The surface this binder covers is mostly helical, with a short stretch of strand and loop alongside, and it mixes hydrophobic side chains with charged and polar ones. It belongs to a putative monooxygenase from bacteria. We will follow a ranked series of variants of an 89-residue helical minibinder against it. Every structure and outcome here is a prediction from a structural model, plausible but never checked by measurement.

Here is the target: MADKKVTVLARFKAKEGMEEKAKQAILDCIAPTRAEAACINYDLHQSKDDKRLFMLYENWQSKELLDQHLATPHLKGLVARADELFSEPIDIALWEMISEPAK

And here is the starting binder: MLYRRFFRRRGYDVEEVERYVRRAVELFARRHGLEEEVEEELLERALEDAPVFYLYFNYGFRNLKEPERLLEKARSYLEFQVERIRAAR

The predicted pose of the binder on its target:
Amino acid sequence: MADKKVTVLARFKAKEGMEEKAKQAILDCIAPTRAEAACINYDLHQSKDDKRLFMLYENWQSKELLDQHLATPHLKGLVARADELFSEPIDIALWEMISEPAK
Amino acid sequence: MLYRRFFRRRGYDVEEVERYVRRAVELFARRHGLEEEVEEELLERALEDAPVFYLYFNYGFRNLKEPERLLEKARSYLEFQVERIRAAR
């Protein structure tokens, strides 16, 4: 049985005046996260309506392998700056893709 | 230790959080027969990573009386960390 892939939606709201710092802090996680073998994609988005809002759209080979990502220094580094950068707790939601992925 | 500040700012009794994480690690260590030195390092890593798990488990630190629940959520993380600890020896 293949492990089930997991989709993560992580949402961030930067403090006013921190939009560029928050963006850069999240951007700094992209290359090292994409280098993790379990990472299928890791794509940062910014809201078109509110420049403070960011969203990571992620897919991982399994929940178990996602747990390894949680132990990485790049993610821990971002979490350590959360109180500096964000006005709300980071919102992390796990989803399961129930359709076939696009080819 | 960044985890103490993280939890204190969120209204937790840090020592209670430490006991909660310790109990989960102890349960894991007994089930896997871990050496004392491995268990001690595992606990240190688990405490440092607890803020990530707080966020990941959607504030799963709301009931600090059920360490088995934390263990269930963290099992593969703990297994991974044991492998890393032993490899670094």

Each step made one or two swaps in the best design so far, which we will call the parent, and was compared with that parent. Swaps always refer to binder residues.

## Step 1: Positions 56 and 59

The series began with p.Tyr56Thr + p.Tyr59Trp, and the predicted effect was negative. The pair shrank a side chain in helix 3 and enlarged one in helix 4. Neither parent nor variant could be placed reliably on the target, so we have no contacts to explain the result.

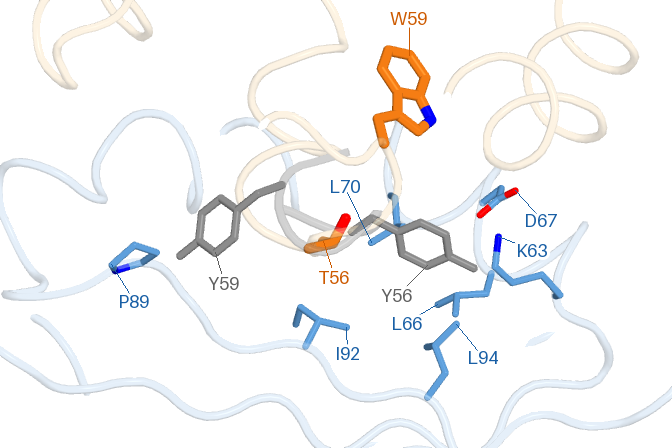
The p.Tyr56Thr + p.Tyr59Trp swaps, with old side chains in gray, new ones in orange and target residues, including Leu66, Leu70 and Ile92, in blue. Throughout, dashed lines are the polar contacts of just the one model drawn; the description keeps to bonds found in a majority of the models.

## Step 2: Positions 10 and 76

Next came p.Arg10Tyr + p.Ser76Lys, which underperformed in silico. Helix 1 lost a positive charge and helix 5 gained one. The binder's placement remained uncertain, and we cannot tell which swap was responsible.

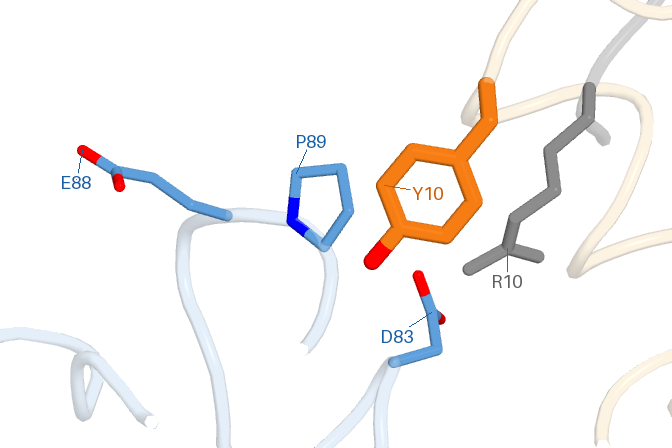
The p.Arg10Tyr swap with target Asp83, Glu88 and Pro89.

## Step 3: Position 49

With p.Asp49Glu, the predicted effect was negative. This helix 3 side chain kept its charge and grew by one methylene. Without a dependable model of either complex, the reason stayed open.

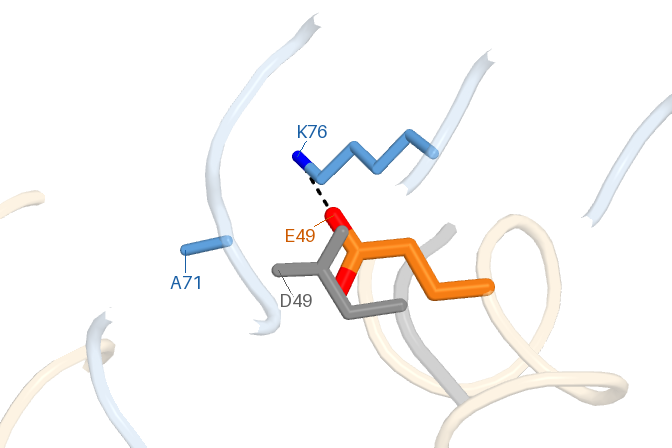
A close view of p.Asp49Glu with target Ala71 and Lys76.

## Step 4: Position 9

The swap p.Arg9Glu left the prediction essentially unchanged, and the parent stayed. It reversed a charge in helix 1, but in a binder with no settled position on the target, that told us little about what the site prefers.

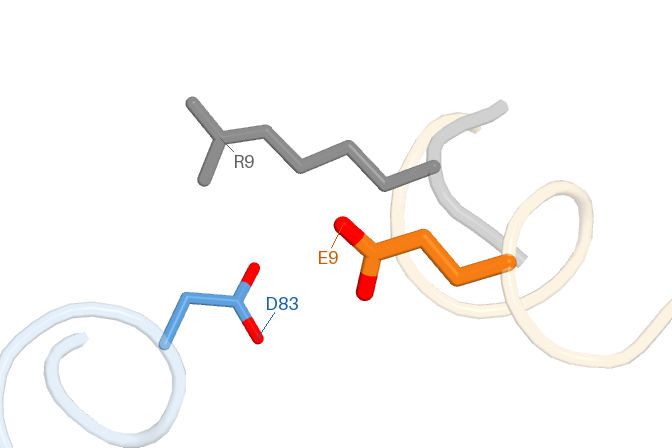
The p.Arg9Glu swap alongside target Asp83.

## Step 5: Positions 26 and 56

The pair p.Glu26Arg + p.Tyr56Phe came out about level with the parent in silico. One swap reversed a charge in helix 2, and the other removed a hydroxyl in helix 3. No trustworthy interface emerged, so the starting design remained the parent.

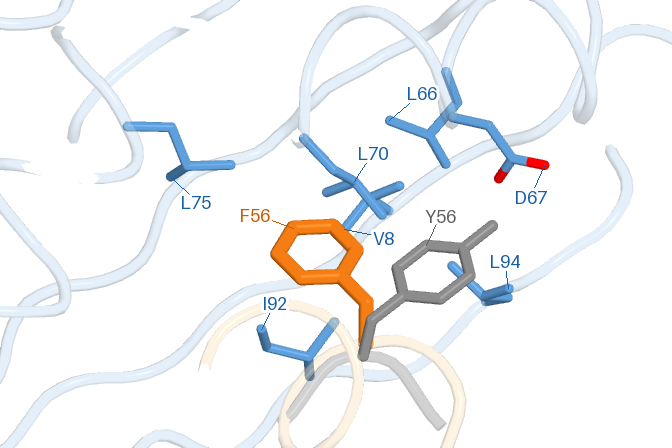
The p.Tyr56Phe swap among target residues including Leu66, Leu70, Leu75 and Ile92.

## Step 6: Position 58

Then came p.Asn58Lys, which outperformed the parent in silico by a wide margin and was carried forward. The binder now took up a well-defined position on the target.

You might expect a new salt bridge from this longer, positively charged side chain in helix 4, yet Lys58 made no consistent contact with the target in this model. It may have helped through the binder's own conformation or charge, but its contacts did not explain the gain.

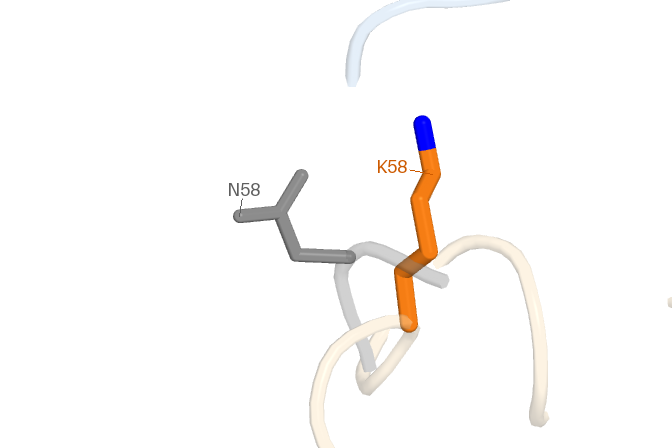
The p.Asn58Lys swap, with no target residue near enough to be drawn.

## Step 7: Position 53

For p.Phe53Glu, the predicted effect was strongly negative. In the parent, this helix 3 phenylalanine rested against target Leu70; with glutamate, the binder could no longer be placed with confidence. A likely reason is that a carboxylate gives up water when it sits against a leucine and gets no polar partner in return.

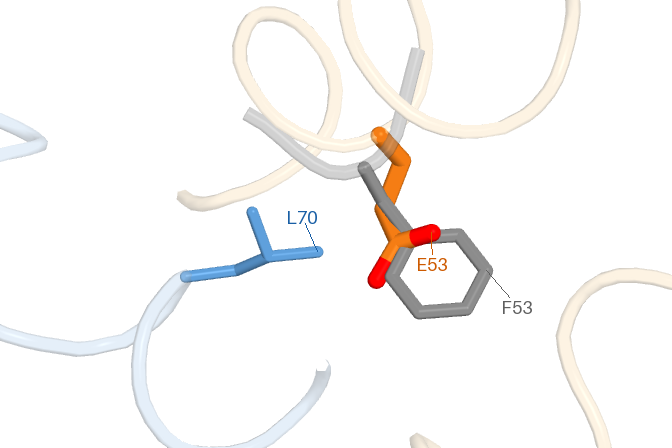
A close view of p.Phe53Glu with target Leu70.

## Step 8: Position 48

The p.Glu48Trp variant underperformed in silico. Binder Glu48, in helix 3, had formed a salt bridge with target Lys76, whereas tryptophan only grazed that lysine. The large ring apparently offered too little to make up for the lost charge pairing.

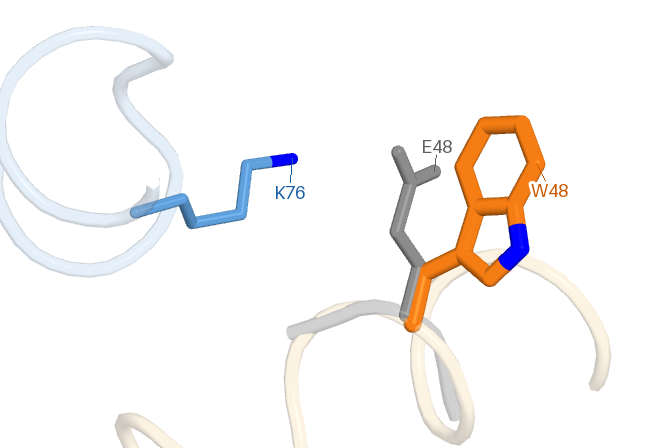
The p.Glu48Trp swap alongside target Lys76.

## Step 9: Position 10

With p.Arg10Lys, the design underperformed heavily in silico. Binder Arg10 had tied helix 1 to target Asp83 through a salt bridge, while lysine merely brushed target Pro89. Farther away, binder Glu48 lost its bridge to target Lys76, and binder Tyr56 lost contact with target Leu75.

Notice that the charge was preserved. That suggests the site depends on arginine's longer reach or on its flat guanidinium group, which pairs well with a carboxylate.

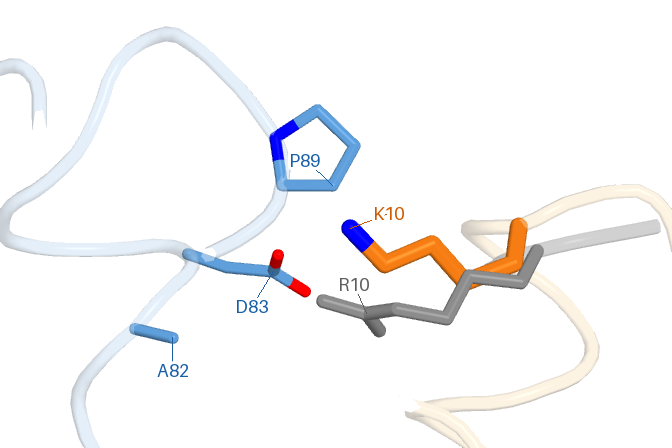
The p.Arg10Lys swap with target Ala82, Asp83 and Pro89.

## Step 10: Position 80

In helix 5, p.Phe80His had a negative predicted effect. Phenylalanine had lain across target Gln68 and Ala71, and histidine kept only Gln68. A backbone hydrogen bond between binder Tyr77 and target Asp67 also disappeared. The smaller, more polar ring probably covered this face of the target helix less well.

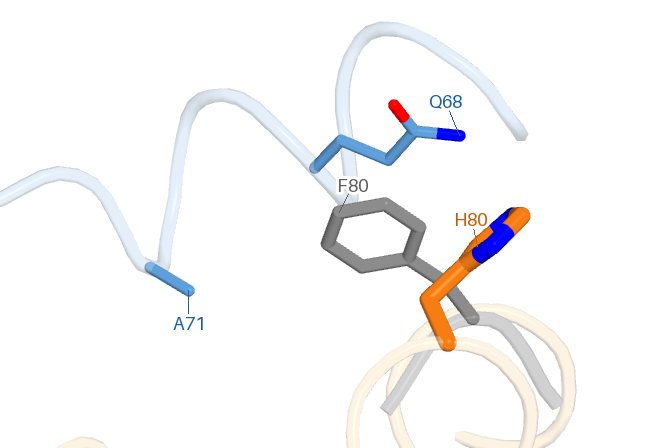
A close view of p.Phe80His with target Gln68 and Ala71.

## Step 11: Position 10

Here p.Arg10Tyr was tried alone, and its predicted effect was strongly negative. The parent's arginine had paired with target Asp83, but the variant had no reliable placement at all. Tyrosine can donate a hydrogen bond, yet it carries no positive charge and presumably could not stand in for that pairing.

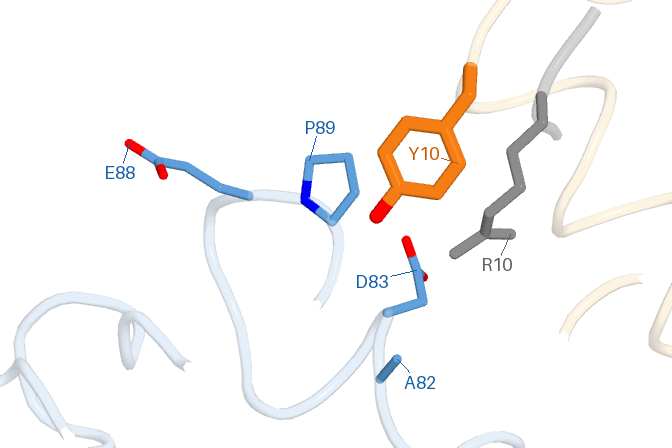
The p.Arg10Tyr swap with target Ala82, Asp83, Glu88 and Pro89.

## Step 12: Position 57

The p.Phe57Tyr variant outperformed the parent in silico and took its place. Position 57 lies in the loop between binder helices 3 and 4, where phenylalanine had leaned on target Lys63 and Leu70. Tyrosine preserved that packing and added a hydrogen bond to target Asp67. The gain most likely came from giving an already well-seated ring a hydroxyl within reach of an acceptor.

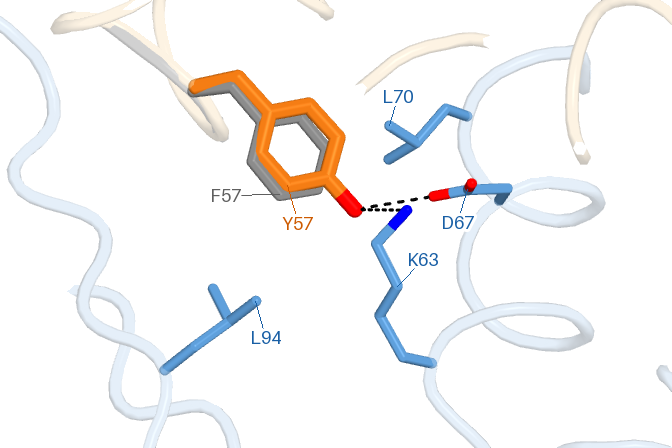
The p.Phe57Tyr swap with target Lys63, Asp67, Leu70 and Leu94.

## Step 13: Position 6

In helix 1, p.Phe6Val had a large negative predicted effect. Phenylalanine had made only glancing contact with target Val79, yet with valine the whole placement became uncertain. So faint a contact hardly explains the loss. The ring may have supported the binder's own fold, or beta-branched valine may have suited the helix poorly.

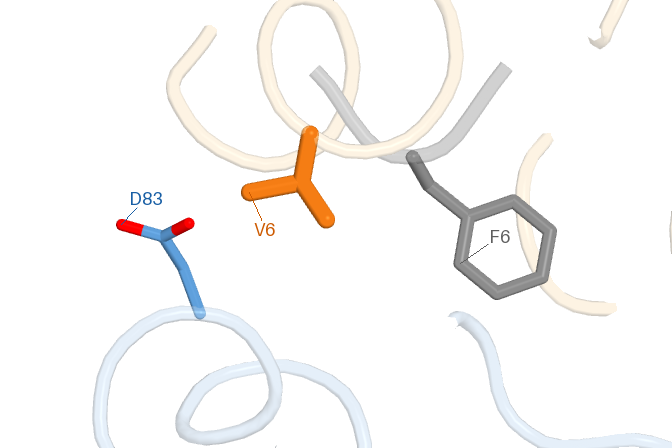
The p.Phe6Val swap with target Asp83, the old binder overlaid on the new pose.

## Step 14: Position 2

The predicted effect of p.Leu2Ile was neutral, and the parent kept its leucine. Both side chains sat against target Ala80 from the start of helix 1. This contact seemed indifferent to the branching of two equally sized hydrophobic residues.

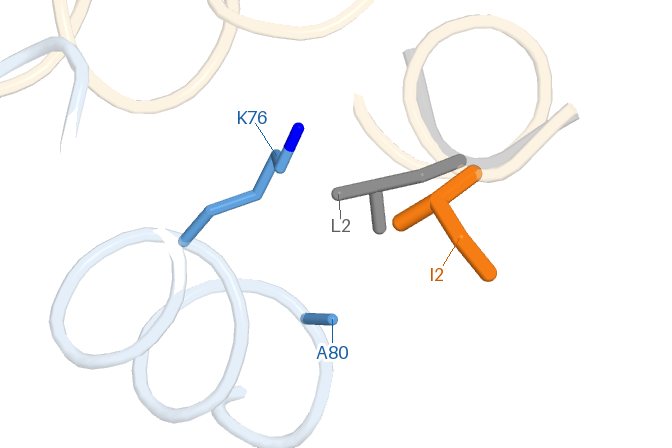
A close view of p.Leu2Ile with target Lys76 and Ala80.

## Step 15: Position 10

Next was p.Arg10His, which underperformed by a wide margin in silico. With the arginine that bridged to target Asp83 gone, the model no longer settled on an interface. Histidine is shorter and mostly uncharged at neutral pH. Taken with lysine and tyrosine, it pointed to a need for both the charge and the shape of arginine.

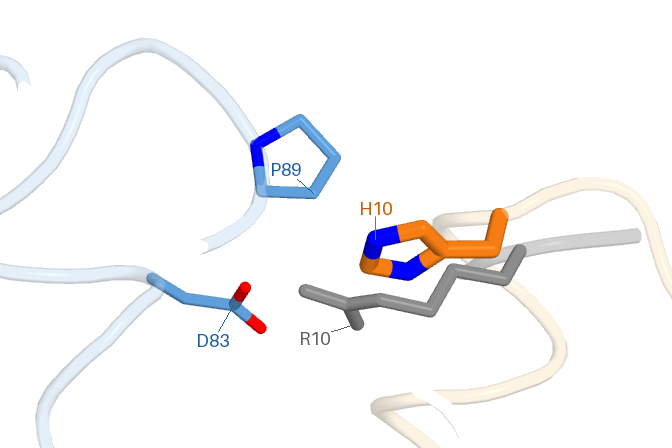
The p.Arg10His swap with target Asp83 and Pro89.

## Step 16: Position 80

For p.Phe80Ser, the predicted effect was negative. Where phenylalanine had covered target Gln68 and Ala71, serine scarcely reached Gln68, and binder Tyr77 came away from target Ala71 too. New packing appeared between binder Asp49 and target Ala71, and between binder Tyr57 and target Asp67 and Leu94, but evidently did not compensate. As with histidine, the result suggested that this spot favors a broad nonpolar side chain.

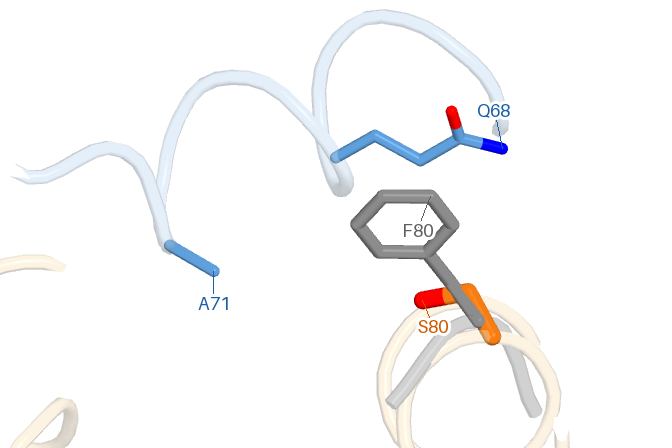
The p.Phe80Ser swap alongside target Gln68 and Ala71.

## Step 17: Positions 10 and 76

Together, p.Arg10Lys + p.Ser76Asn had a strongly negative predicted effect. In the parent, Arg10 had paired with target Asp83, and Ser76 in helix 5 had nestled against target Glu64. The variant could not be positioned reliably. Lysine at position 10 had been very costly alone and may account for this result, so we cannot judge the asparagine separately.

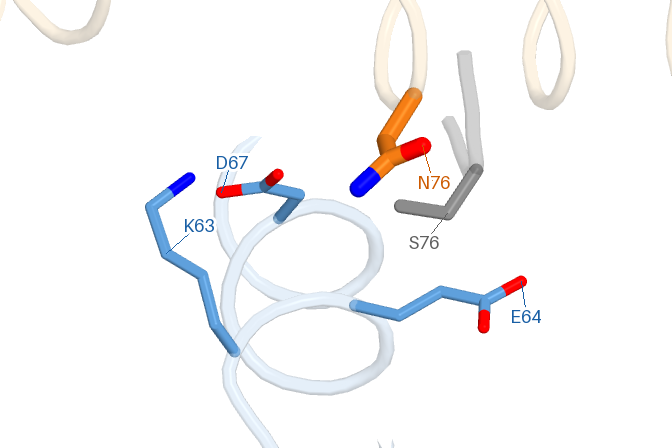
The p.Ser76Asn swap with target Lys63, Glu64 and Asp67.

## Step 18: Positions 53 and 60

With p.Phe53Leu + p.Gly60Ala, the predicted effect was positive, and both swaps passed into the parent. Leucine touched target Leu70 more lightly than phenylalanine had, while binder Tyr77 gained packing against that same target residue. Position 60, in helix 4, had no lasting target contact before or after.

Perhaps leucine made room for Tyr77 while staying nonpolar, unlike the earlier glutamate. Perhaps alanine steadied its helix, as it often does in place of glycine. Neither was tried alone, so the credit belongs to the pair.

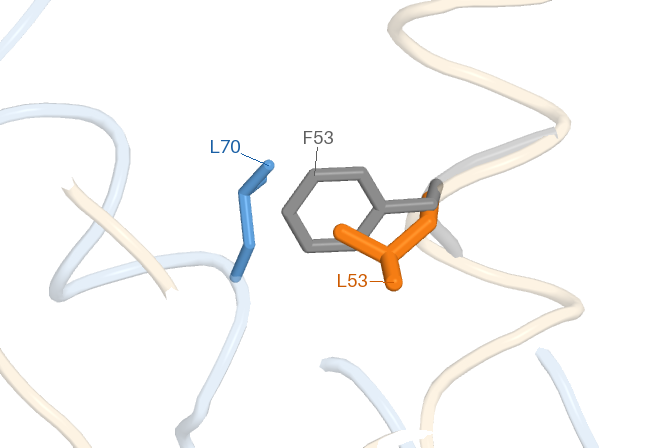
A close view of p.Phe53Leu with target Leu70.

## Step 19: Position 52

The p.Val52Phe variant underperformed sharply in silico and was set aside. From helix 3, valine had fitted against target Leu70, Leu75 and Val79. Phenylalanine kept Leu75 and Val79 but traded Leu70 for Lys76. Binder Tyr56 also lost target Leu75, and binder Tyr77 lost target Leu70, although binder Ser76 gained a hydrogen bond to target Asp67. The ring was probably too bulky, disturbing the packing around it.

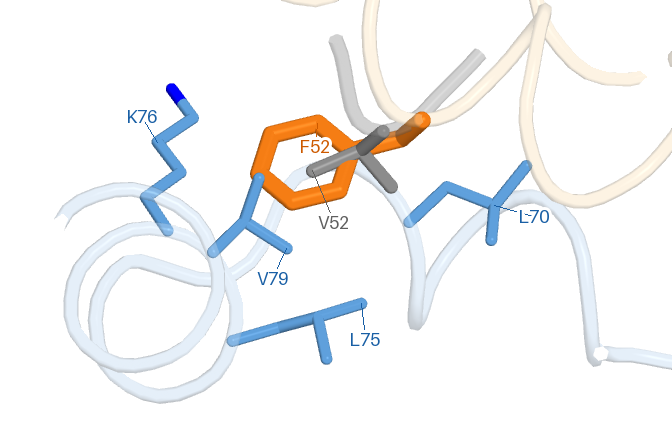
The p.Val52Phe swap with target Leu70, Leu75, Lys76 and Val79.

## The best design and what this target wants

The best design was the parent from step 18, carrying p.Phe53Leu + p.Phe57Tyr + p.Asn58Lys + p.Gly60Ala. It far outperformed the start in silico, and its interface was predicted with confidence.

Here is its sequence: MLYRRFFRRRGYDVEEVERYVRRAVELFARRHGLEEEVEEELLERALEDAPVLYLYYKYAFRNLKEPERLLEKARSYLEFQVERIRAAR

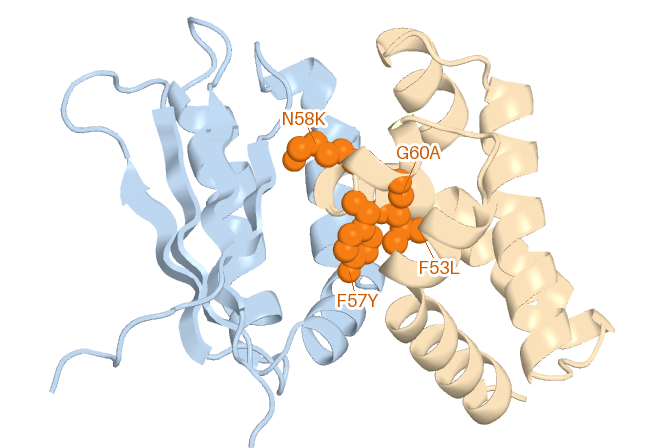
The whole final complex, with the target in pale blue, the binder in pale orange and the side chains that differ from the start as orange spheres.

So what should you take away? At the center, the predictions favor closely fitted hydrophobic packing. In the final model, binder Val52, Leu55 and Tyr56 together covered target Leu66, Leu70, Leu75, Val79, Ile90 and Ile92. Position 52 did better with compact valine, and position 53 with a nonpolar residue. Beside this patch, binder Tyr77 and Phe80 lay along the target helix around Ala71, and phenylalanine was preferred at position 80. At binder position 2, either leucine or isoleucine served against target Ala80.

Around that center, the predictions favor well-matched polar partners: binder Arg10 for target Asp83, binder Glu48 for target Lys76, and binder Tyr57 for target Asp67. Binder Arg9 and Asp49 also bridged to target Asp83 and Lys76, respectively, though they were varied only before the placement was clear. Lysine is favored at binder position 58. In the final model it hydrogen-bonded to the backbone of target Ile92, a contact not seen when it was introduced.

Finally, the predictions argue against extra bulk at binder position 52, an acid at 53, tryptophan in place of the acid at 48, and smaller polar residues at 80. They favor keeping arginine at position 10, even over lysine, and keeping phenylalanine at position 6, however little of the target it appeared to touch.